Side-chain recognition between a minibinder and a TFIIB-type zinc ribbon-containing protein

The starting design was a 75-residue minibinder of three helices, modeled against a largely helical surface of a TFIIB-type zinc ribbon-containing protein from Euryarchaeota. All structures and effects on binding described here were computed, and none was tested by experiment.

Target sequence: MEKPCSICGVSFSEELPKSGDDILCRRCKEIVDLNKKKKNFNSREVKKALKKASFIDPTGNHHFLCYYTGVPCDVETGFKSDNSGLWHAFDLTFDHLNPSYGYGIKGEELAVCLNIVNQIKSNIPASVFKEFLILLAKKFEQENSSKYDPDFKHQLSDLLYARHSK

Starting binder sequence: MEEKFEKFLENPENGALFERFQELYSELQESLPKLLEAMRNPEKRKQAKKREKEFFKVLQELVKVFKEMKRRFFS

Modelled complex:
């Protein structure tokens, strides 16, 4: 009956709040509102980044995936600026893909990113950083092929569930 | 960039950073399922808190090593 959220695409039975011309669920609106106040962010680019990162898994659960790793970002605590110490590493943050002057400016393209990845990337353009990550991963696999565990990414998601289900 | 990366790792100091990175990653892989098991068991609450602190300590060190490798490579 009601229009779905413009970002995550989830339908709700209640009337959803507006954000400019968009209709957003409470969660997406909170993320946008928290980040649109940053001097070098544009709310249009924040919304676009969230929409691109939006993923509904096979069980019907919605996630925002990190642009670089594909790991779901923590949206339960991080987007509220509530720093819970150790878990800040998984917080959803936004990264300038091709920052001007090393720090990016308002209007430039953003992507959803794990806080820990954003700290590592700093001001390097996304394409250059991705190439570096690929080279590092290839060398790691060449030297440690027997140690690679494809479950690690899944286990990181389980870690977030275990924390929030308490 | 590939040739630059291979020469970068031939430097013994940079190679040592990469070895440290691999060690820290292996520590994370080994510790994560143990942390998950402890977090799911109410009787292991103290153990879970200890494992959580150790997991994130290793992760923070991995980030430091990663940042230094990146800094040297792009310098």
């Amino acid at each position: 009956m009601e229009k779905p959220c413009s970002i995550c695409g989830v339908s709700f039975s209640e009337e959803l709040p507006k954000s400019g011309d968009d209709i957003l669920c409470r969660r997406c609106k909170e993320i946008v509102d928290l980040n649109k106040k940053k001097k070098n962010f544009n709310s249009r680019e924040v919304k676009k980044a969230l929409k691109k990162a939006s993923f509904i898994d096979p069980t019907g659960n919605h996630h925002f995936l990190c642009y670089y790793t594909g790991v779901p970002c923590d949206v339960e605590t991080g987007f509220k600026s509530d720093n819970s110490g150790l878990w800040h590493a998984f917080d959803l943050t936004f990264d300038h893909l091709n920052p001007s002057y090393g720090y990016g400016i308002k209007g430039e393209e953003l992507a959803v990113c794990l806080n820990i990845v954003n700290q590592i990337k700093s001001n390097i353009p996304a394409s250059v950083f991705k190439e570096f990550l690929i080279l590092l991963a290839k060398k790691f696999e060449q030297e440690n092929s027997s140690k690679y565990d494809p479950d690690f990414k899944h286990q990181l998601s389980d870690l977030l569930y275990a924390r929030h289900s308490k | 960039m590939e040739e630059k990366f291979e020469k970068f790792l031939e430097n013994p100091e940079n190679g040592a950073l990469f070895e440290r990175f691999q060690e820290l990653y292996s520590e994370l892989q080994e510790s994560l399922p143990k942390l998950l098991e402890a977090m799911r068991n109410p009787e292991k609450r103290k153990q879970a808190k200890k494992r959580e602190k150790e997991f994130f300590k290793v992760l923070q060190e991995l980030v430091k090593v990663f940042k230094e490798m990146k800094r040297r490579f792009f310098s």

The binder's first helix lay against target Phe132, Leu135, Leu136 and Lys139. Its second ran from target Leu136 and Phe140 past Phe152 to Leu159, and its third returned from target Trp87 and Phe90 across Ile116 and Ile120 to Phe132. Each new design was made from, and compared with, the best one so far, called the baseline.

The first design combined Phe18Asn and Leu32Ile in the binder's second helix. Phe18 had rested on target Leu136, Lys139 and Phe140, and Leu32 on target Phe152, Gln155, Leu156 and Leu159. Predicted affinity turned out far lower, and the starting design remained the baseline. No reliable binding arrangement emerged. A small polar amide probably covered the hydrophobic patch poorly, although the branching of isoleucine close to the backbone could also have disturbed the fit.

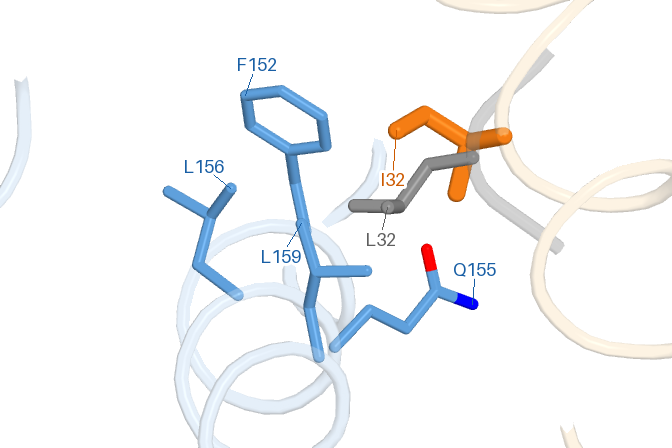
Leu32Ile overlaid on the baseline pose near target Phe152, Gln155, Leu156 and Leu159, with the old side chain gray, the new one orange and target residues blue. Each close-up shows one of several predicted models, with close polar atoms joined by dashes; only those that persist from model to model count as bonds in the text.

Glu2Pro altered the start of the binder's first helix, where the glutamate had leaned on target Leu135. The edit was expected to weaken binding greatly and was dropped. The complex could not be modeled with confidence. Proline restricts the backbone and may have displaced the neighboring Met1, which also touched the target, but the contacts alone did not explain so large an effect.

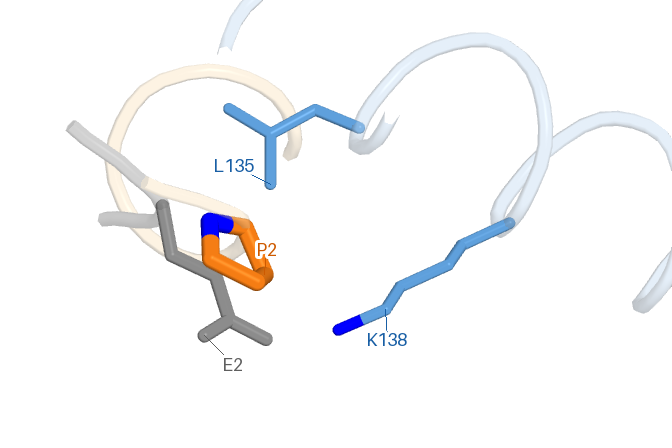
Glu2Pro superimposed on the baseline pose, with target Leu135 and Lys138.

Gln22Lys replaced a second-helix residue that lay against target Phe140 and hydrogen-bonded to target Glu143. The modeled verdict was improved binding, and this design became the baseline. Lys22 kept the Phe140 contact, reached target Asn144 and formed a salt bridge with Glu143. Lysine probably suited the site because its hydrocarbon stem could cover the ring while its charged tip met the carboxylate.

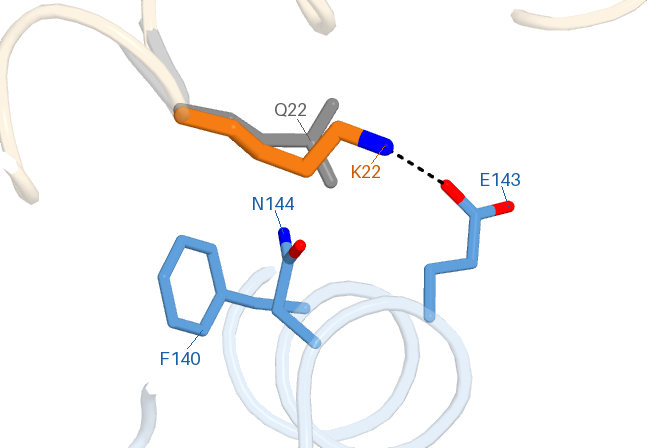
Gln22Lys with target Phe140, Glu143 and Asn144.

The next design paired Met39Ile in the second helix with Gln60Met in the third. Met39 had touched target Trp87, Leu159, Ala162 and Arg163, with a backbone hydrogen bond to target Lys166, while Gln60 only grazed target Leu86. Computed affinity came out higher, and both edits were carried forward. Ile39 merely brushed Leu159 and Met60 scarcely reached target Ala89, though binder Phe56 now also rested on Ala89. These sparse contacts did not account for the gain, which could not be assigned to either edit.

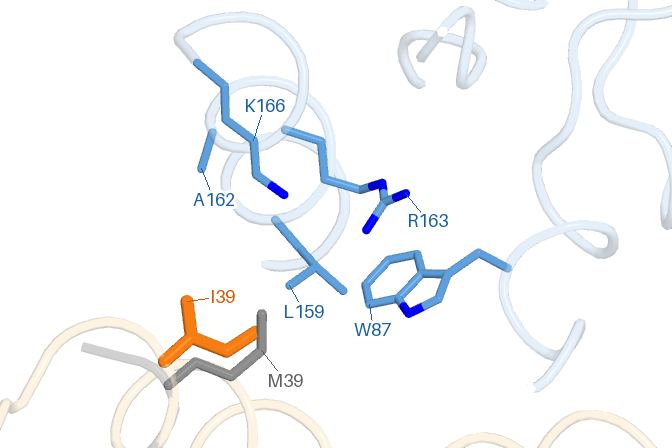
Met39Ile with target Trp87, Leu159, Ala162, Arg163 and Lys166.

Lys22Tyr put an aromatic ring in place of the binder lysine that touched target Phe140 and paired with Glu143. It was predicted to weaken binding, so the lysine stayed. Tyr22 lay against Phe140 and hydrogen-bonded to target Asn144, but the salt bridge was gone, as was another between binder Glu6 and target Lys139. A neutral hydrogen bond apparently could not replace the charge pairing.

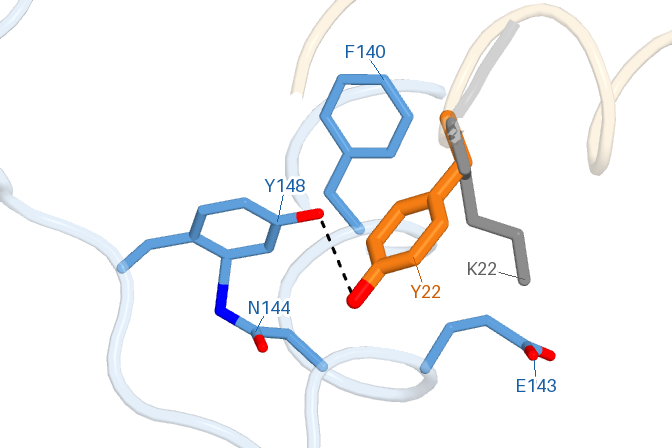
Lys22Tyr with target Phe140, Glu143, Asn144 and Tyr148.

Tyr25Val, Glu52Met and Val63Tyr were made together. In the binder's second helix, Tyr25 had spanned target Phe140 and Phe152. In the third, Glu52 had touched target Trp87 while lying near the like-charged Asp82, and Val63 had sat on target Ile116 and Ile120. The computed verdict was much poorer binding, and all three were discarded. The model found no dependable pose. Lost aromatic cover at position 25 or crowding at position 63 was plausible, but no single cause was isolated.

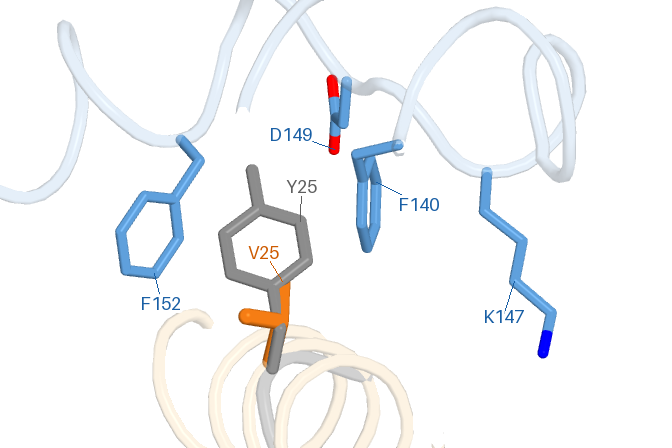
Tyr25Val placed on the baseline pose, with target Phe140, Lys147, Asp149 and Phe152.

Lys53Arg exchanged one positive side chain for another at a third-helix position that only skimmed target Leu86. Predicted affinity was essentially unchanged, and the baseline stood. Arg53 made no lasting contact with the target, suggesting that this peripheral position offered little to either residue.

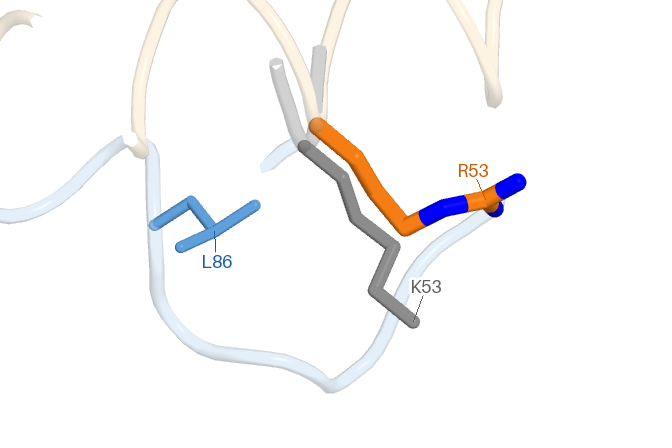
Lys53Arg with target Leu86.

Lys22Met removed the charge from the binder residue lying between target Phe140 and Glu143. The edit was expected to weaken binding severely and was not kept. No convincing complex was obtained. Methionine resembles the stem of lysine but lacks its polar tip. Since glutamine, lysine and tyrosine had each found a polar partner here, the site seemed to need one, with charge pairing preferred.

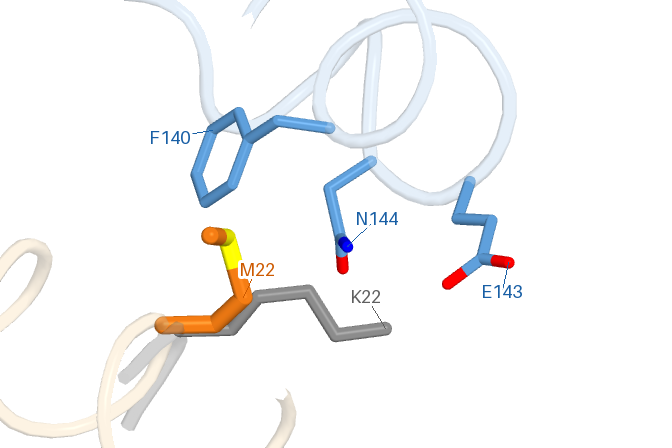
Lys22Met overlaid on the baseline pose, with target Phe140, Glu143 and Asn144.

Phe66Leu shrank a third-helix side chain that pressed against target Ile120, Phe132, Leu133 and Leu136. The modeled verdict was stronger binding, making this design the baseline. Leu66 retained only Ile120, but binder Met60 now reached target Ile116 and binder Lys70 gained a hydrogen bond to the backbone of target Lys121. The smaller hydrophobic residue may have let the helix settle more comfortably, an advantage not evident from its own contacts.

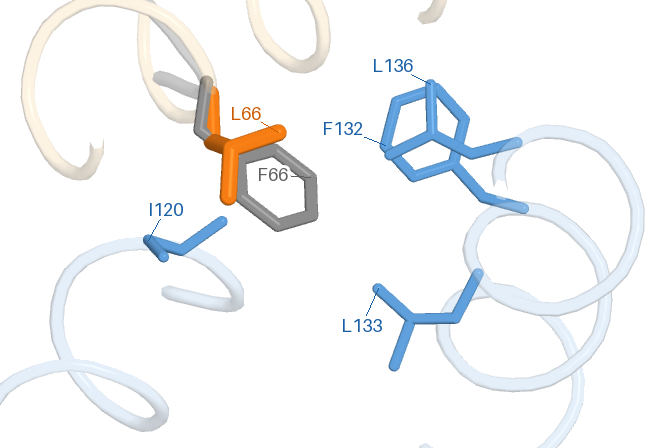
Phe66Leu with target Ile120, Phe132, Leu133 and Leu136.

Leu66Lys then introduced a charge at the same binder position, where leucine rested on target Ile120. Computed affinity turned out far lower, and leucine was retained. The binder had no well-defined placement on the target. Both phenylalanine and leucine had been accommodated here, so the likely difficulty was burying an ammonium group among hydrophobic side chains.

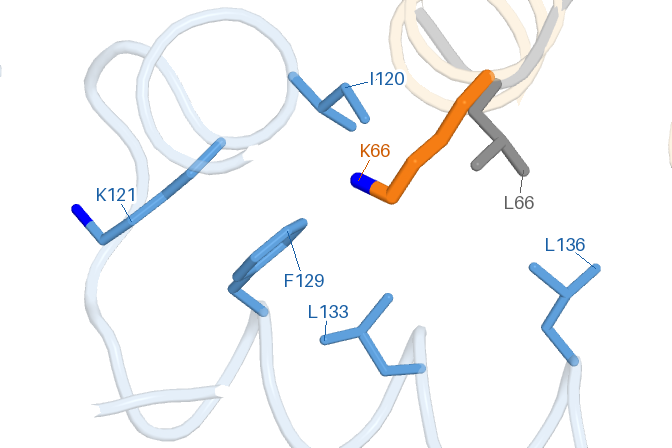
Leu66Lys superimposed on the baseline pose, with target Ile120, Lys121, Phe129, Leu133 and Leu136.

Another design carried Glu2Ser, Ile39His and Lys70Val, one in each binder helix. Glu2 had touched target Leu135 and by now formed a salt bridge with target Lys138, while Ile39 had grazed target Leu159. Lys70 had lain on target Ile124 and Phe132 and hydrogen-bonded to the backbone of Ile120 and Lys121. The set was predicted to improve binding, and all three entered the baseline. Ser2 only brushed Leu135, His39 settled against target Trp87 and Leu159, and Val70 kept Phe132. Better packing by histidine, or removal of a charge beside a hydrophobic patch, may have outweighed the lost polar bonds, though the contributions could not be separated.

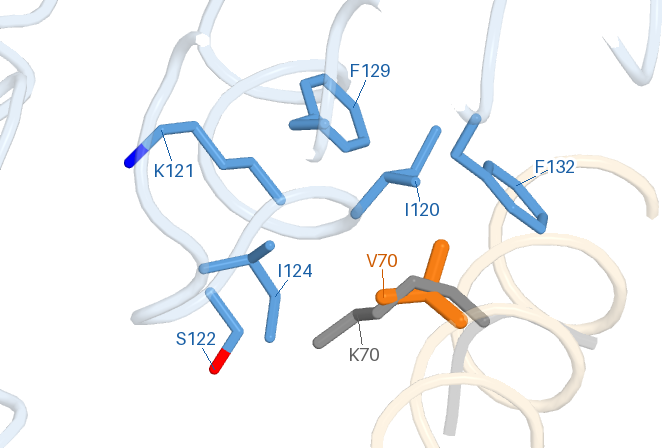
Lys70Val with target Ile120, Lys121, Ser122, Ile124, Phe129 and Phe132.

Glu52Ser and Met60Phe both altered the binder's third helix. Glu52 had lain against target Trp87 and hydrogen-bonded to it, and Met60 had touched target Ile116. The computed verdict was weaker binding, and neither was kept. Ser52 hardly reached Trp87, while Phe60 traded Ile116 for target Leu86 and Ala89. Serine was probably too short to hold the tryptophan, although the redirected packing at position 60 may have shared in the loss.

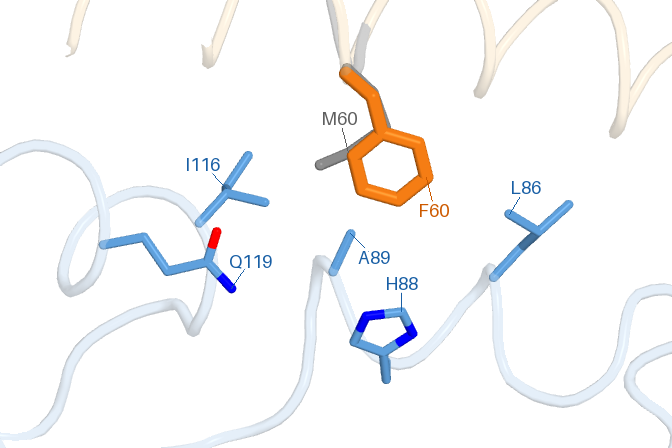
Met60Phe with target Leu86, His88, Ala89, Ile116 and Gln119.

Phe18Arg, Glu19Asp and Tyr25His came together in the binder's second helix. Phe18 had covered target Leu136, Lys139 and Phe140, Glu19 had sat near the like-charged target Glu143, and Tyr25 had bridged target Phe140 and Phe152. Predicted affinity fell sharply, and the baseline was unchanged. Modeling gave no trustworthy pose. Arginine would have brought positive charge to a hydrophobic patch beside Lys139, and histidine offered a smaller, more polar ring, so either could have been responsible.

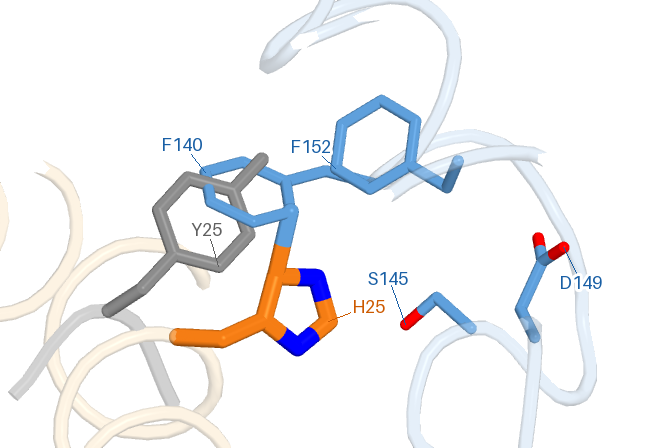
Tyr25His with target Phe140, Ser145, Asp149 and Phe152.

Leu28Ile, Leu36Tyr and Arg40Lys lay farther along that helix. Binder Leu28 had touched target Phe152, Leu36 had rested on target Gln155, Asp158 and Leu159, and Arg40 had formed a salt bridge with Asp158. The edits were expected to leave binding about as it was and were not adopted. Ile28 kept Phe152, Tyr36 gave up Leu159 but hydrogen-bonded to Asp158, and Lys40 had no persistent partner. Binder Pro33 gained contact with Gln155, while Tyr25 lost Phe152. Gains and losses may simply have canceled.

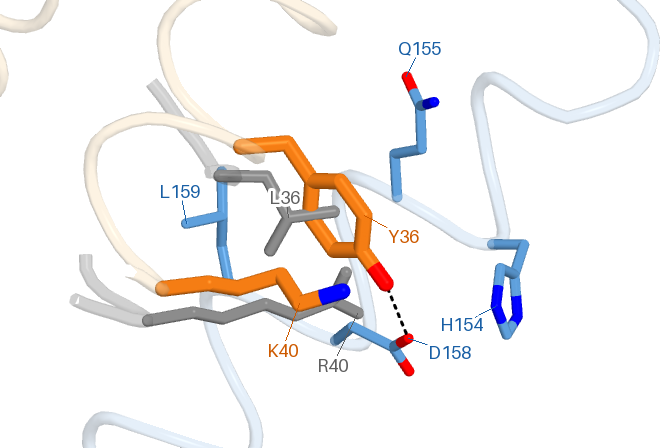
Leu36Tyr and Arg40Lys with target His154, Gln155, Asp158 and Leu159.

Glu52Ala and Val63Thr changed the third-helix residues that held target Trp87 and sat on target Ile116 and Ile120, respectively. The modeled verdict was poorer binding, and both were set aside. Ala52 lost Trp87 and only grazed target Leu86. Thr63 preserved the contacts of valine but put a hydroxyl on a hydrophobic surface, while binder Met60 lost Ile116 and Lys67 lost target Gln119. The result again suggested value in the Glu52 hydrogen bond, though position 52 was never edited alone.

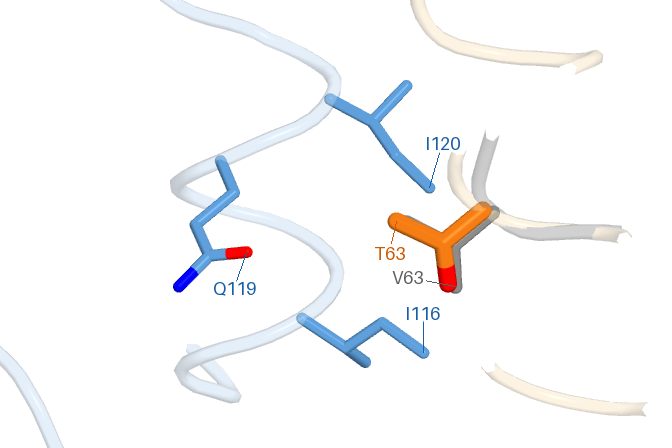
Val63Thr with target Ile116, Gln119 and Ile120.

Leu9Gly and Phe74Glu affected the binder's first helix and the end of its third. Leu9 had leaned on target Lys139, and Phe74 had covered target Ile124, Val128 and Phe132. Computed affinity turned out much lower, and the pair was rejected. No stable placement was predicted. Glycine removes a side chain and tends to loosen helices, while glutamate is a poor match for a hydrophobic patch, so both edits were plausible liabilities.

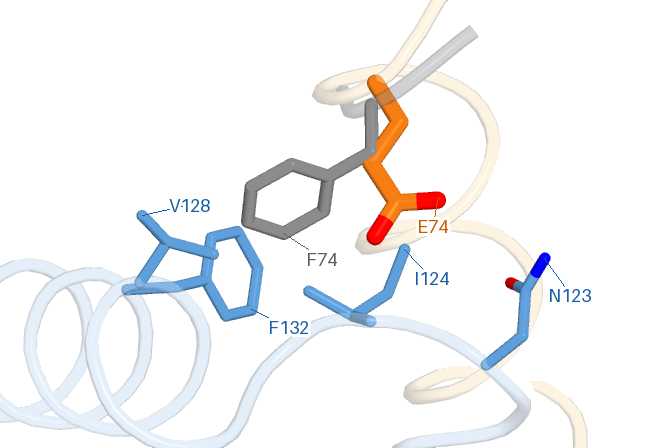
Phe74Glu placed on the baseline pose, with target Asn123, Ile124, Val128 and Phe132.

Pro33Ser replaced a proline in the binder's second helix that just reached target Gln155. It was expected to leave binding roughly unchanged, and the baseline was retained. Ser33 made no consistent target contact. Binder Gln29 gained packing on target Phe152, while Tyr25, His39 and Met60 each lost some of theirs. Any benefit from removing a helical proline apparently gave no net advantage.

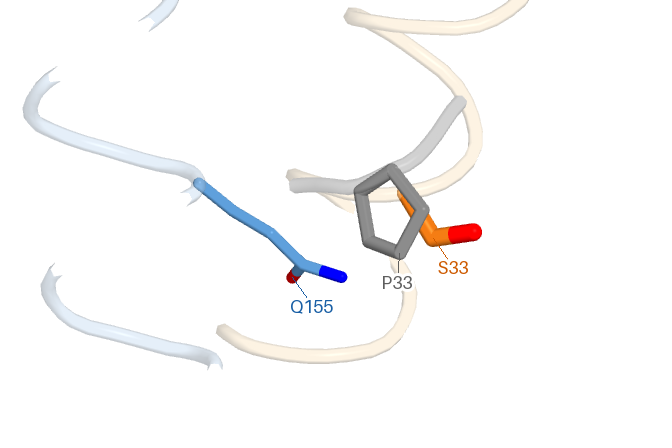
Pro33Ser with target Gln155.

The best design overall was the baseline established by Glu2Ser, Ile39His and Lys70Val. Relative to the start it carried Glu2Ser, Gln22Lys, Met39His, Gln60Met, Phe66Leu and Lys70Val. Its interface was modeled with confidence, and its predicted binding was far better than that of the starting design.

Final binder sequence: MSEKFEKFLENPENGALFERFKELYSELQESLPKLLEAHRNPEKRKQAKKREKEFFKVLMELVKVLKEMVRRFFS

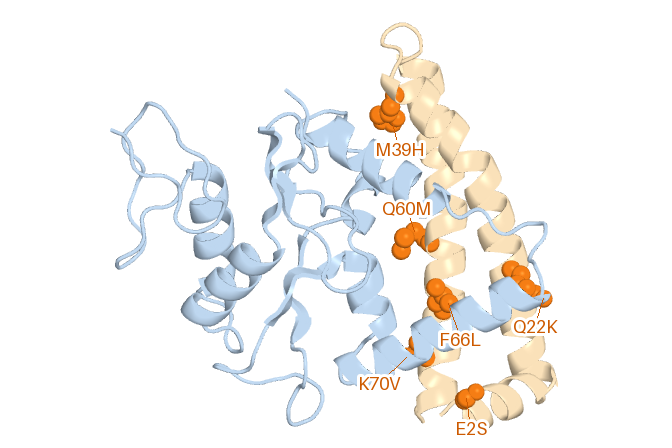
The whole final complex, with the target pale blue, the binder pale orange and side chains that differ from the start shown as orange spheres.

The predictions favored broad hydrophobic cover of this target. Binder Phe5, Phe18, Phe21 and Tyr25 lay along the surface from target Phe132 to Phe152, and Leu28, Leu32, Leu35 and Leu36 continued toward Leu159. Binder Phe55, Phe56, Leu59, Met60 and Val63 covered the region from target Trp87 to Ile120, while Val70, Phe73 and Phe74 gathered around Phe132. Many of these were never varied. The clearest single-edit preferences were for lysine at binder position 22, opposite target Glu143, and for leucine over phenylalanine at position 66, against target Ile120. Grouped edits gave more tentative support to histidine at 39 and glutamate at 52, both beside target Trp87, whereas positions 33 and 53 seemed tolerant.

The models argued against proline at binder position 2, methionine or tyrosine at 22 and lysine at 66. Less directly, they discouraged small or polar replacements for the rings at 18, 25 and 74, and short side chains at 52. What they favored was well-fitted nonpolar side chains over the target's hydrophobic patches, with charges kept at the rim where a partner was available.